# Shaping a nanobody against ribosomal RNA large subunit methyltransferase E

The target is ribosomal RNA large subunit methyltransferase E from *Acidiphilium cryptum*.

Target sequence: MTEETIGSRRRAAVRLKAARKHKPSSQKWLLRQLNDPYVAAAKERGFRSRAAFKLIELDEKFGLIGKGARVVDLGAAPGGWTQVALERGASRVVGIDLLDIDPIAGATLIKGDFQDESMETALAEILGGPADVVMSDMAPNTTGHTATDHLRIMGLAELALDFAFKHLAPGGAFVTKLFQGGAQGDMLNLLKRRFAQVRHAKPEASRKDSRELYLVATGYRPDAS

Starting nanobody, numbered sequentially like the target: EVQLVESGGGLVQPGGSLTLSCAASGFTFRFYVMAWYRQAPGKKRELVAGILITGGTYYMDSVKGRFTISRDNAKNSVYLQMNSLRAEDTAVYYCAAEPLFSREGFYWGQGTLVTVSS

Predicted starting complex, target first:
């Protein structure tokens, strides 16, 4: 049984935008958000999401974002990772998401579908040179069918990696979210051929019941021609 | 407008081979995960094979070693080479493209019938 129907396209997504906010009838989801220490810490420090602390941890461990870096933030909404990159002294931060992102001083944020090649061109033009970091915290909506969901998760990571292969400077870094237990062997082999180091990390800021995992690849080596 | 047009279905004897083709238009083909699904009479539609943006592949267990999915980004096309066909492979085969960011649904072709005669 497929969860999705033929012909469900961009017009349906526009209709969903008009809904007013509703509180969940179940208090479990809301209580989890209200009791999350990283949500509270993000609010205190002016970060737009708890995801900011994931990138802080990854950067502290792996040295990803240097002063003056050009950074691409794929799946940037609401902007937490963009904020961290700017705090670390990035000279240019360019982000994209399907969702609207409130402006962040010092960054250029585009609303668009990254599966549209015009968005790749737009990001590259705004970036104005090779990227030092390409980072992605994107995750797909799940269908509930295991094999299909694995293809979707890997597809997102590969789309981000395709951008990185075209636009990273030598020595640059690539960071992407994956889920533990997925089939990752071919992607790991691609990364190991093109990067000096490939590491996995699960930040302390990740929820303990989450299967999310991050691939961190550093020391980009463009192919010899 | 998105279109996926399958071809290559037909009647074949057990042990035979067929190549299915799917021509795509209306989207940035090279950025999509492409897949073949099939639906036998009275059965649910099932994922047969998938191919990732970088060329990595997935196969359902019953077709591994017999079927090969491939893509040609220059022709906006995806293929399914089906060898050593069995009666159980009889189904309508559908080409699919998977939007990664939307819950709106997959793009589907109209299907091409494969009949493996007993």
């Amino acid at each position: 049984m497929t969860e999705e129907t033929i012909g469900s396209r961009r017009r349906a997504a526009v209709r969903l935008k008009a809904a007013r906010k509703h509180k969940p009838s179940s208090q479990k989801w809301l209580l989890r958000q209200l009791n999350d220490p990283y949500v509270a810490a993000a609010k205190e420090r002016g970060f737009r999401s708890r995801a900011a602390f994931k990138l802080i941890e990854l950067d502290e461990k792996f040295g990803l974002i240097g002063k003056g870096a050009r950074v691409v933030d794929l799946g940037a909404a609401p902007g937490g990772w963009t904020q961290v990159a700017l705090e670390r002294g990035a000279s240019r931060v360019v982000g994209i998401d399907l969702l609207d992102i409130d402006p962040i001083a010092g960054a250029t944020l585009i609303k668009g579908d990254f599966q549209d090649e015009s968005m790749e061109t737009a990001l590259a033009e705004i970036l104005g040179g090779p990227a030092d970091v390409v980072m992605s915290d994107m995750a797909p909506n799940t269908t509930g069918h295991t094999a299909t969901d694995h293809l979707r998760i890997m597809g997102l990571a590969e789309l981000a990696l395709d951008f990185a292969f075209k636009h990273l400077a030598p020595g640059g870094a690539f960071v992407t979210k994956l889920f533990q237990g997925g089939a990752q062997g071919d992607m790991l082999n691609l990364l190991k051929r093109r990067f000096a180091q490939v590491r996995h990390a699960k930040p302390e800021a990740s929820r303990k019941d989450s299967r999310e995992l991050y691939l961190v690849a550093t020391g980009y080596r463009p192919d010899a021609s | 407008e998105v279109q996926l047009v399958e071809s290559g279905g037909g009647l074949v004897q057990p042990g035979g081979s067929l190549t299915l083709s799917c021509a795509a238009s209306g989207f940035t083909f090279r950025f999509y995960v492409m897949a073949w699904y099939r639906q036998a009479p009275g059965k649910k539609r099932e994922l047969v094979a998938g191919i990732l943006i970088t060329g990595g592949t997935y196969y359902m267990d019953s077709v591994k070693g017999r079927f090969t999915i491939s893509r040609d980004n220059a022709k906006n096309s995806v293929y399914l080479q089906m060898n050593s066909l069995r009666a159980e492979d009889t189904a309508v085969y559908y080409c699919a493209a998977e939007p990664l960011f939307s819950r709106e649904g997959f793009y589907w072709g109209q299907g091409t019938l494969v009949t493996v005669s007993s």

All structures and binding effects here are computed predictions, not experimental measurements.

## Across the binding loops

The first variant puts glutamate in place of both Phe31 and Leu52, and tyrosine in place of Pro99. In the starting design, which is the first parent, Phe31 rests against target Gln115, Asp116, Glu117 and Leu159, Leu52 covers target Leu151, Met154 and Glu158, and the Pro99 backbone hydrogen-bonds to target Arg152. Predicted binding is far weaker than the parent's, and no reliable pose emerges. Placing acids near target acids is a plausible cause, though the substitutions are not separated.

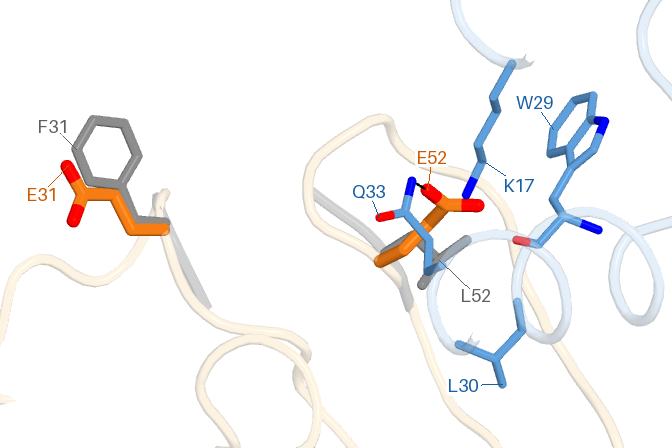
Glutamate at binder positions 31 and 52 near target Lys17, Trp29, Leu30 and Gln33, with the parent overlaid on the new pose, old side chains gray, new ones orange and target residues blue. These views use one predicted model apiece and draw its polar contacts as dashes; some don't hold up in repeat predictions, and the text doesn't count them.

Next come phenylalanine in place of Tyr58, which touches target Ala147, and leucine in place of Phe101, which meets target Leu98, Phe114, Gln115, Met138, Leu156 and Leu159. The prediction shows neither gain nor loss, so the parent stays. Phe58 keeps its contact, and Leu101 retains target Leu98, Phe114, Met138 and Leu156, suggesting that this hydrophobic patch needs no aromatic partner.

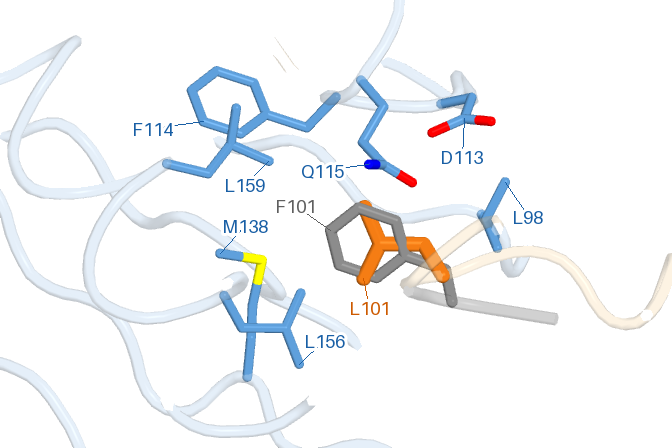
Leucine in place of Phe101, among target Leu98, Phe114, Met138 and Leu156.

## CDR3 around target Arg152

This variant has asparagine in place of Pro99 and glycine in place of Ser102, both of which bond to target Arg152 through their backbones. With the pair introduced, predicted affinity rises, and the variant becomes the parent. Asn99 keeps its bond, Gly102 only grazes target Leu98, and binder Gly105 gains a backbone bond to Arg152. The loop may settle more easily with a less constrained backbone.

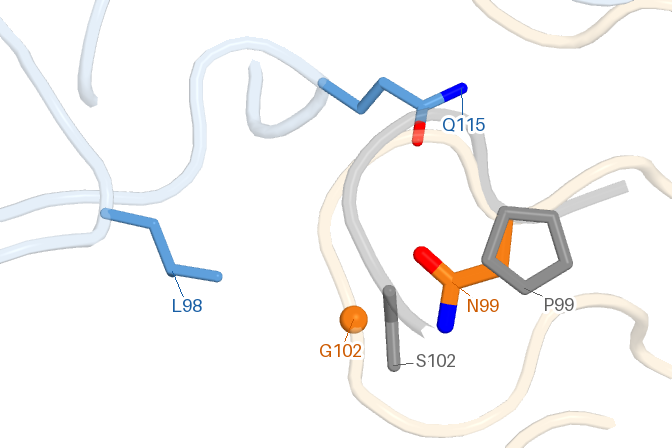
Asparagine in place of Pro99 and glycine in place of Ser102, with target Leu98 and Gln115.

Asparagine is then tried in place of Leu100, which lies against target Gln115, Arg152, Gly155 and Leu156 and makes a backbone bond to Gln115. Modelled affinity goes down sharply. The binder cannot be placed with confidence, probably because a small polar amide cannot replace leucine's nonpolar packing.

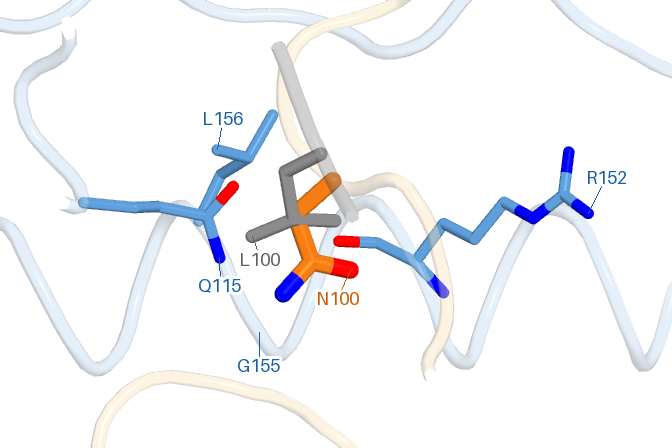
Asparagine in place of Leu100, with target Gln115, Arg152, Gly155 and Leu156.

Histidine in place of Leu100 alters the same site. The predicted verdict is a large loss. His100 touches target Pro140 and Arg152 but leaves Gln115, Gly155 and Leu156, so the polar ring appears ill suited to the space leucine fills.

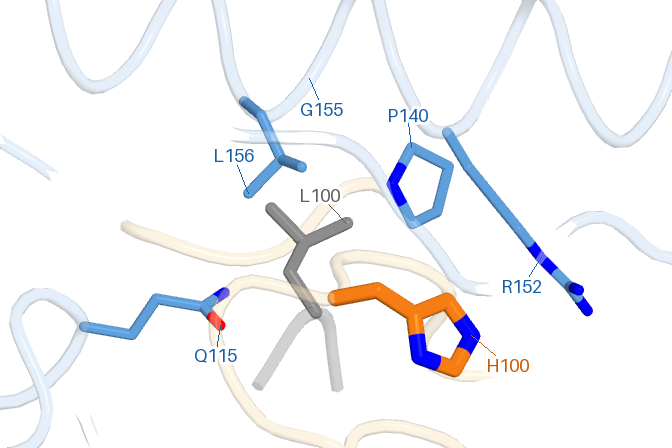
Histidine in place of Leu100, with target Gln115, Pro140, Arg152 and Leu156.

The next variant carries threonine in place of Glu98, which hydrogen-bonds to target Gln115 and the Arg152 backbone. Computed binding is on par with that of the parent, which is retained. Thr98 keeps the backbone bond to Gln115 and leans on Arg152, while binder Gly105 loses its bond there. The acid seems dispensable.

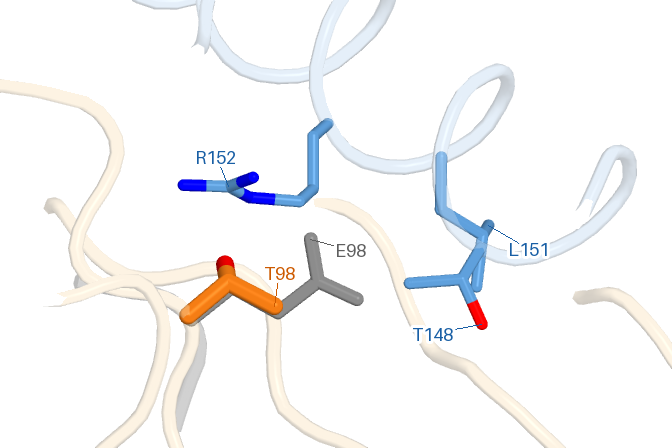
Threonine in place of Glu98, beside target Thr148, Leu151 and Arg152.

## CDR1 and CDR3 around target Gln115

Asparagine in place of Thr28 is paired with histidine in place of Tyr32. Thr28 touches target Glu117 and bonds to its backbone, while Tyr32 rests on target Gln115. The variant is predicted to bind worse and is dropped. Both new residues hydrogen-bond to Gln115, but binder Arg30 loses its salt bridge to target Glu120, and binder Phe31 and Leu47 lose some packing. The new polar contacts apparently do not compensate.

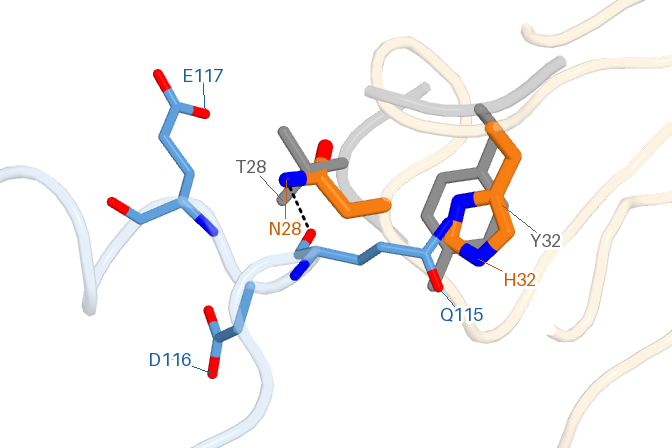
Asparagine in place of Thr28 and histidine in place of Tyr32, with target Gln115, Asp116 and Glu117.

Tryptophan in place of Tyr32 and phenylalanine in place of Leu100 enlarge two residues that touch target Gln115. With both introduced, expected affinity falls steeply, and no dependable pose remains. Crowding at either position could be responsible.

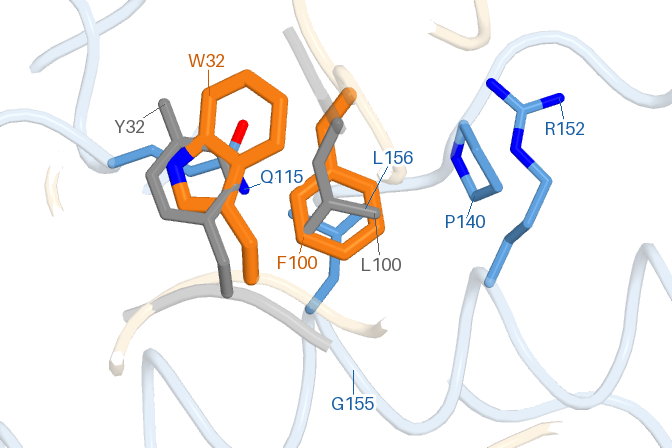
Tryptophan in place of Tyr32 and phenylalanine in place of Leu100, with target Gln115, Pro140, Arg152 and Leu156.

Tryptophan in place of Tyr32 alone isolates one of those Gln115 contacts. Predicted affinity goes far down. Trp32 still touches Gln115, but binder Gln3 and Leu4 now reach target Arg9, and binder Tyr58 leaves target Ala147. The larger ring seems to shift the whole binder, and could by itself explain the preceding loss.

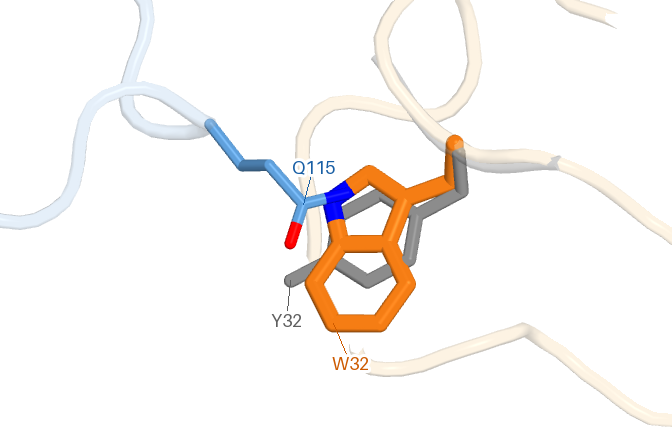
Tryptophan in place of Tyr32 beside target Gln115, with the parent overlaid on the new pose.

Tyrosine in place of Asn99 and glutamate in place of Gly105 change two residues whose backbones bond to target Arg152. The computed verdict is a heavy loss, with no trustworthy pose. Larger side chains may disrupt the loop shape that presents those backbones.

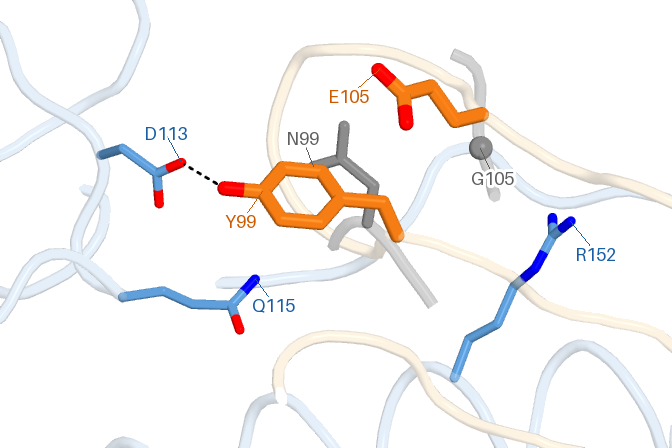
Tyrosine in place of Asn99 and glutamate in place of Gly105, with target Asp113, Gln115 and Arg152.

Arginine in place of Phe31 replaces the ring lying on target Gln115 through Glu117 and Leu159. Predicted binding matches the parent's, and phenylalanine stays. Arg31 bonds to the backbones of target Phe114 and Gln115 and forms a salt bridge with Glu120. Binder Arg30 loses its own bridge to Glu120, so the effects may cancel.

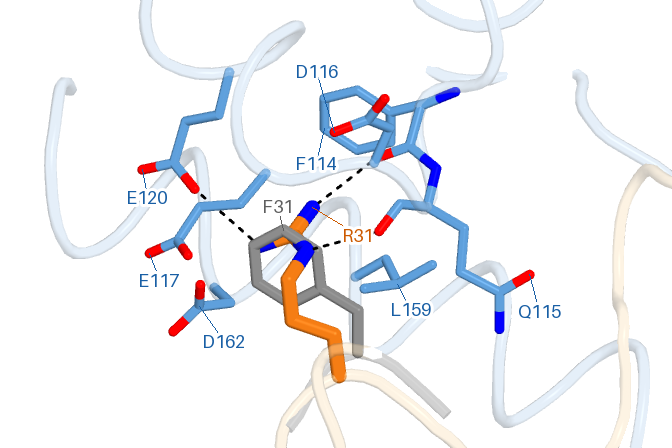
Arginine in place of Phe31, with target Phe114, Gln115, Glu117 and Glu120.

Leucine in place of Glu98 returns to the residue that bonds to target Gln115 and Arg152. This variant is predicted to bind slightly better and becomes the parent. The new leucine settles against target Leu151 and Arg152, and binder Phe106 also reaches Arg152. Since threonine is neutral here, the benefit may come from extending nonpolar contact to Leu151.

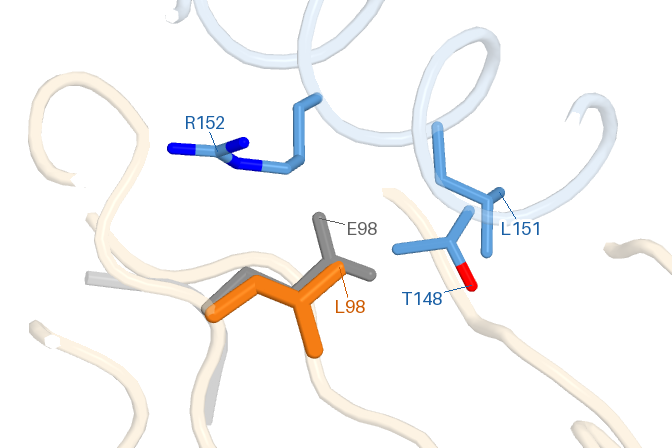
Leucine in place of Glu98, beside target Thr148, Leu151 and Arg152.

Next are arginine in place of Thr28, which touches target Glu117, and tyrosine in place of Leu100, which sits among target Gln115, Arg152, Gly155 and Leu156. With these introduced, modelled affinity falls slightly, and neither is kept. Arg28 forms a salt bridge to Glu117 as binder Arg30 loses one, and binder Phe31 parts from Gln115. Tyr100 keeps leucine's packing partners, which may explain why the loss is milder than with histidine.

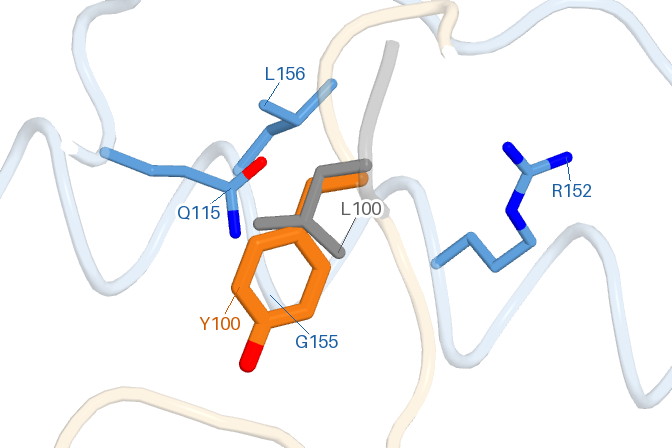
Tyrosine in place of Leu100, among target Gln115, Arg152, Gly155 and Leu156.

## CDR2 and its neighboring loops

Serine in place of Thr54 accompanies lysine in place of Gly56. Thr54 bonds to target Glu158 through backbone and side chain, while Gly56 just brushes target Asp186. Predicted affinity goes up slightly, making this the parent. Ser54 preserves both bonds, and Lys56 lies against Asp186. A positive charge may suit this acidic area, although no salt bridge appears and neither substitution is tested alone.

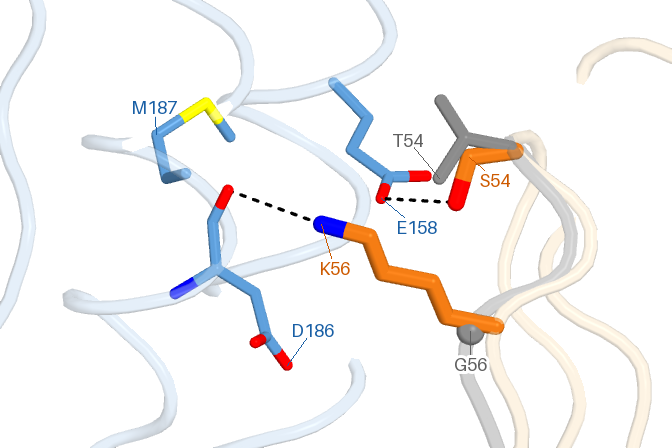
Serine in place of Thr54 and lysine in place of Gly56, with target Glu158, Asp186 and Met187.

Arginine in place of Phe31, the ring on target Gln115 through Glu117, now comes with serine in place of Gly102, which skims target Leu98, Asn141 and Arg152. The predicted verdict is a loss. Arg31 again pairs with target Glu120 and the Ser102 backbone bonds to Arg152, but binder Phe101 leaves target Phe114 and Met138. Because Arg31 is neutral in an earlier parent, suspicion falls on serine pulling CDR3 away from the hydrophobic patch.

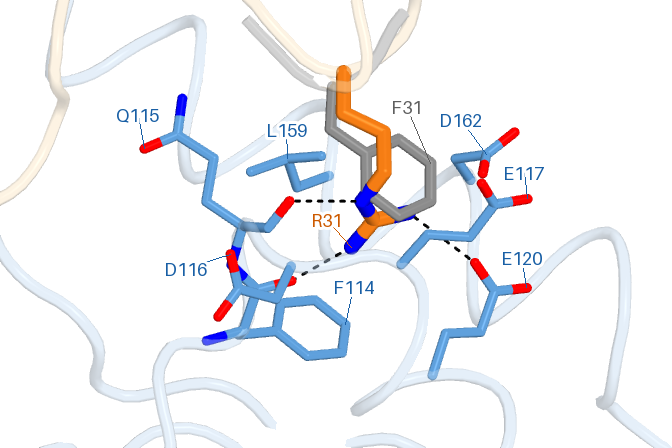
Arginine in place of Phe31, with target Gln115, Asp116, Glu117, Glu120 and Leu159.

Another variant puts asparagine in place of Tyr32, on target Gln115, and arginine in place of Leu52, on target Leu151, Met154 and Glu158. Expected binding is level with that of the parent, which stays. Asn32 hydrogen-bonds to Gln115, and Arg52 adds salt bridges to target Glu158 and Asp186. Binder Ile53 and Ser54 lose their backbone bonds to Glu158, perhaps offsetting the gain.

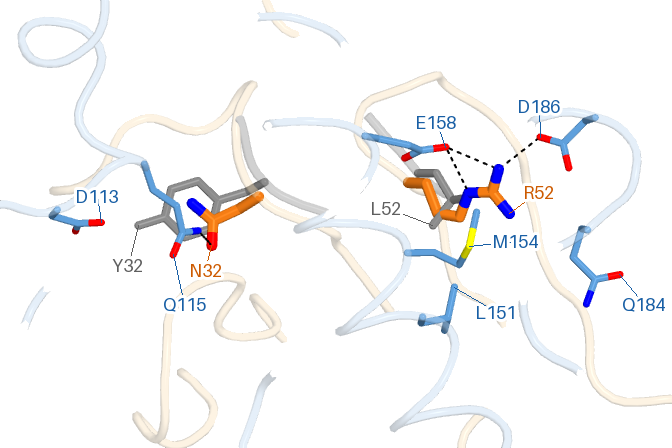
Asparagine in place of Tyr32 and arginine in place of Leu52, with target Gln115, Leu151, Glu158 and Asp186.

Leucine in place of Ile53 is combined with histidine in place of Tyr58 and leucine in place of Phe101. Ile53 touches target Leu159 and makes a backbone bond to Glu158, Tyr58 meets target His150 and Leu151, and Phe101 occupies the hydrophobic patch. The variant is predicted to bind better and is kept. Leu53 adds packing against Glu158, His58 retains Leu151, and Leu101 holds the same patch. These small contact changes do not reveal which substitution matters.

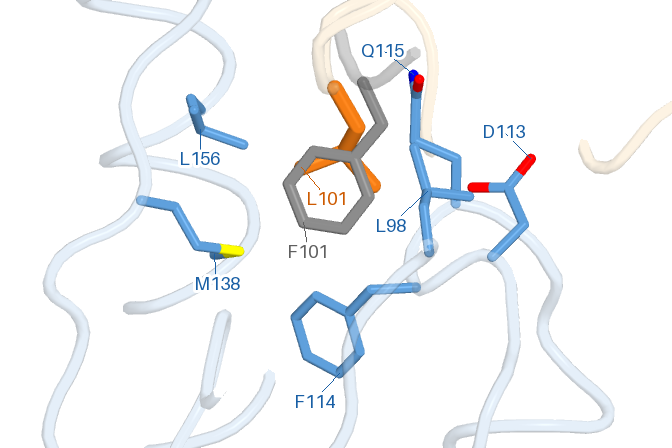
Leucine in place of Phe101, with target Leu98, Phe114, Met138 and Leu156.

## The whole interface

This last variant is the best overall, with a confidently modelled interface and far better predicted binding than the start. It carries Leu53, Ser54, Lys56, His58, Leu98, Asn99, Leu101 and Gly102.

Final sequence: EVQLVESGGGLVQPGGSLTLSCAASGFTFRFYVMAWYRQAPGKKRELVAGILLSGKTHYMDSVKGRFTISRDNAKNSVYLQMNSLRAEDTAVYYCAALNLLGREGFYWGQGTLVTVSS

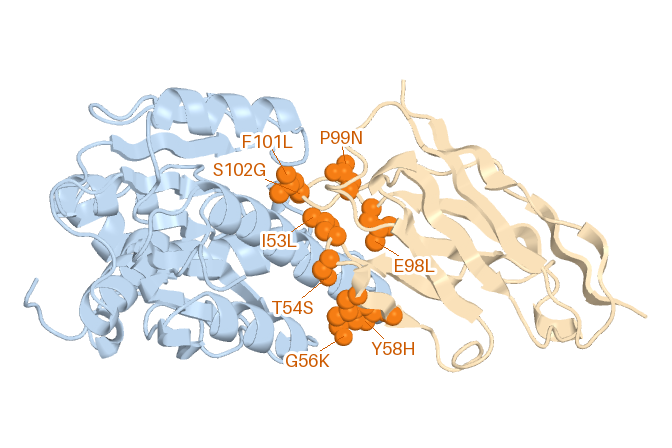
The final complex, with the target pale blue, the binder pale orange and side chains that differ from the start as orange spheres.

The predictions favor a nonpolar CDR3 center, with Leu100 against target Gly155 and Leu156, leucine or phenylalanine at 101 against target Phe114 and Met138, and leucine at 98 against target Leu151. They prefer Asn99 and Gly102 as a pair, with the loop backbone bonding to target Arg152. In CDR1, Phe31 and Tyr32 cover target Gln115, while the positive Arg30 pairs with target Glu117 and Glu120. In CDR2, the favored design has nonpolar residues at 52 and 53 and a small hydroxyl side chain at 54 bonding to target Glu158.

The predictions argue against asparagine or histidine at 100 and tryptophan at 32. Acids at 31, 52 and 105 and tyrosine at 99 are also suspect, though seen only in combinations. Added salt bridges bring no predicted gain in these variants when existing packing or bonds are lost alongside them.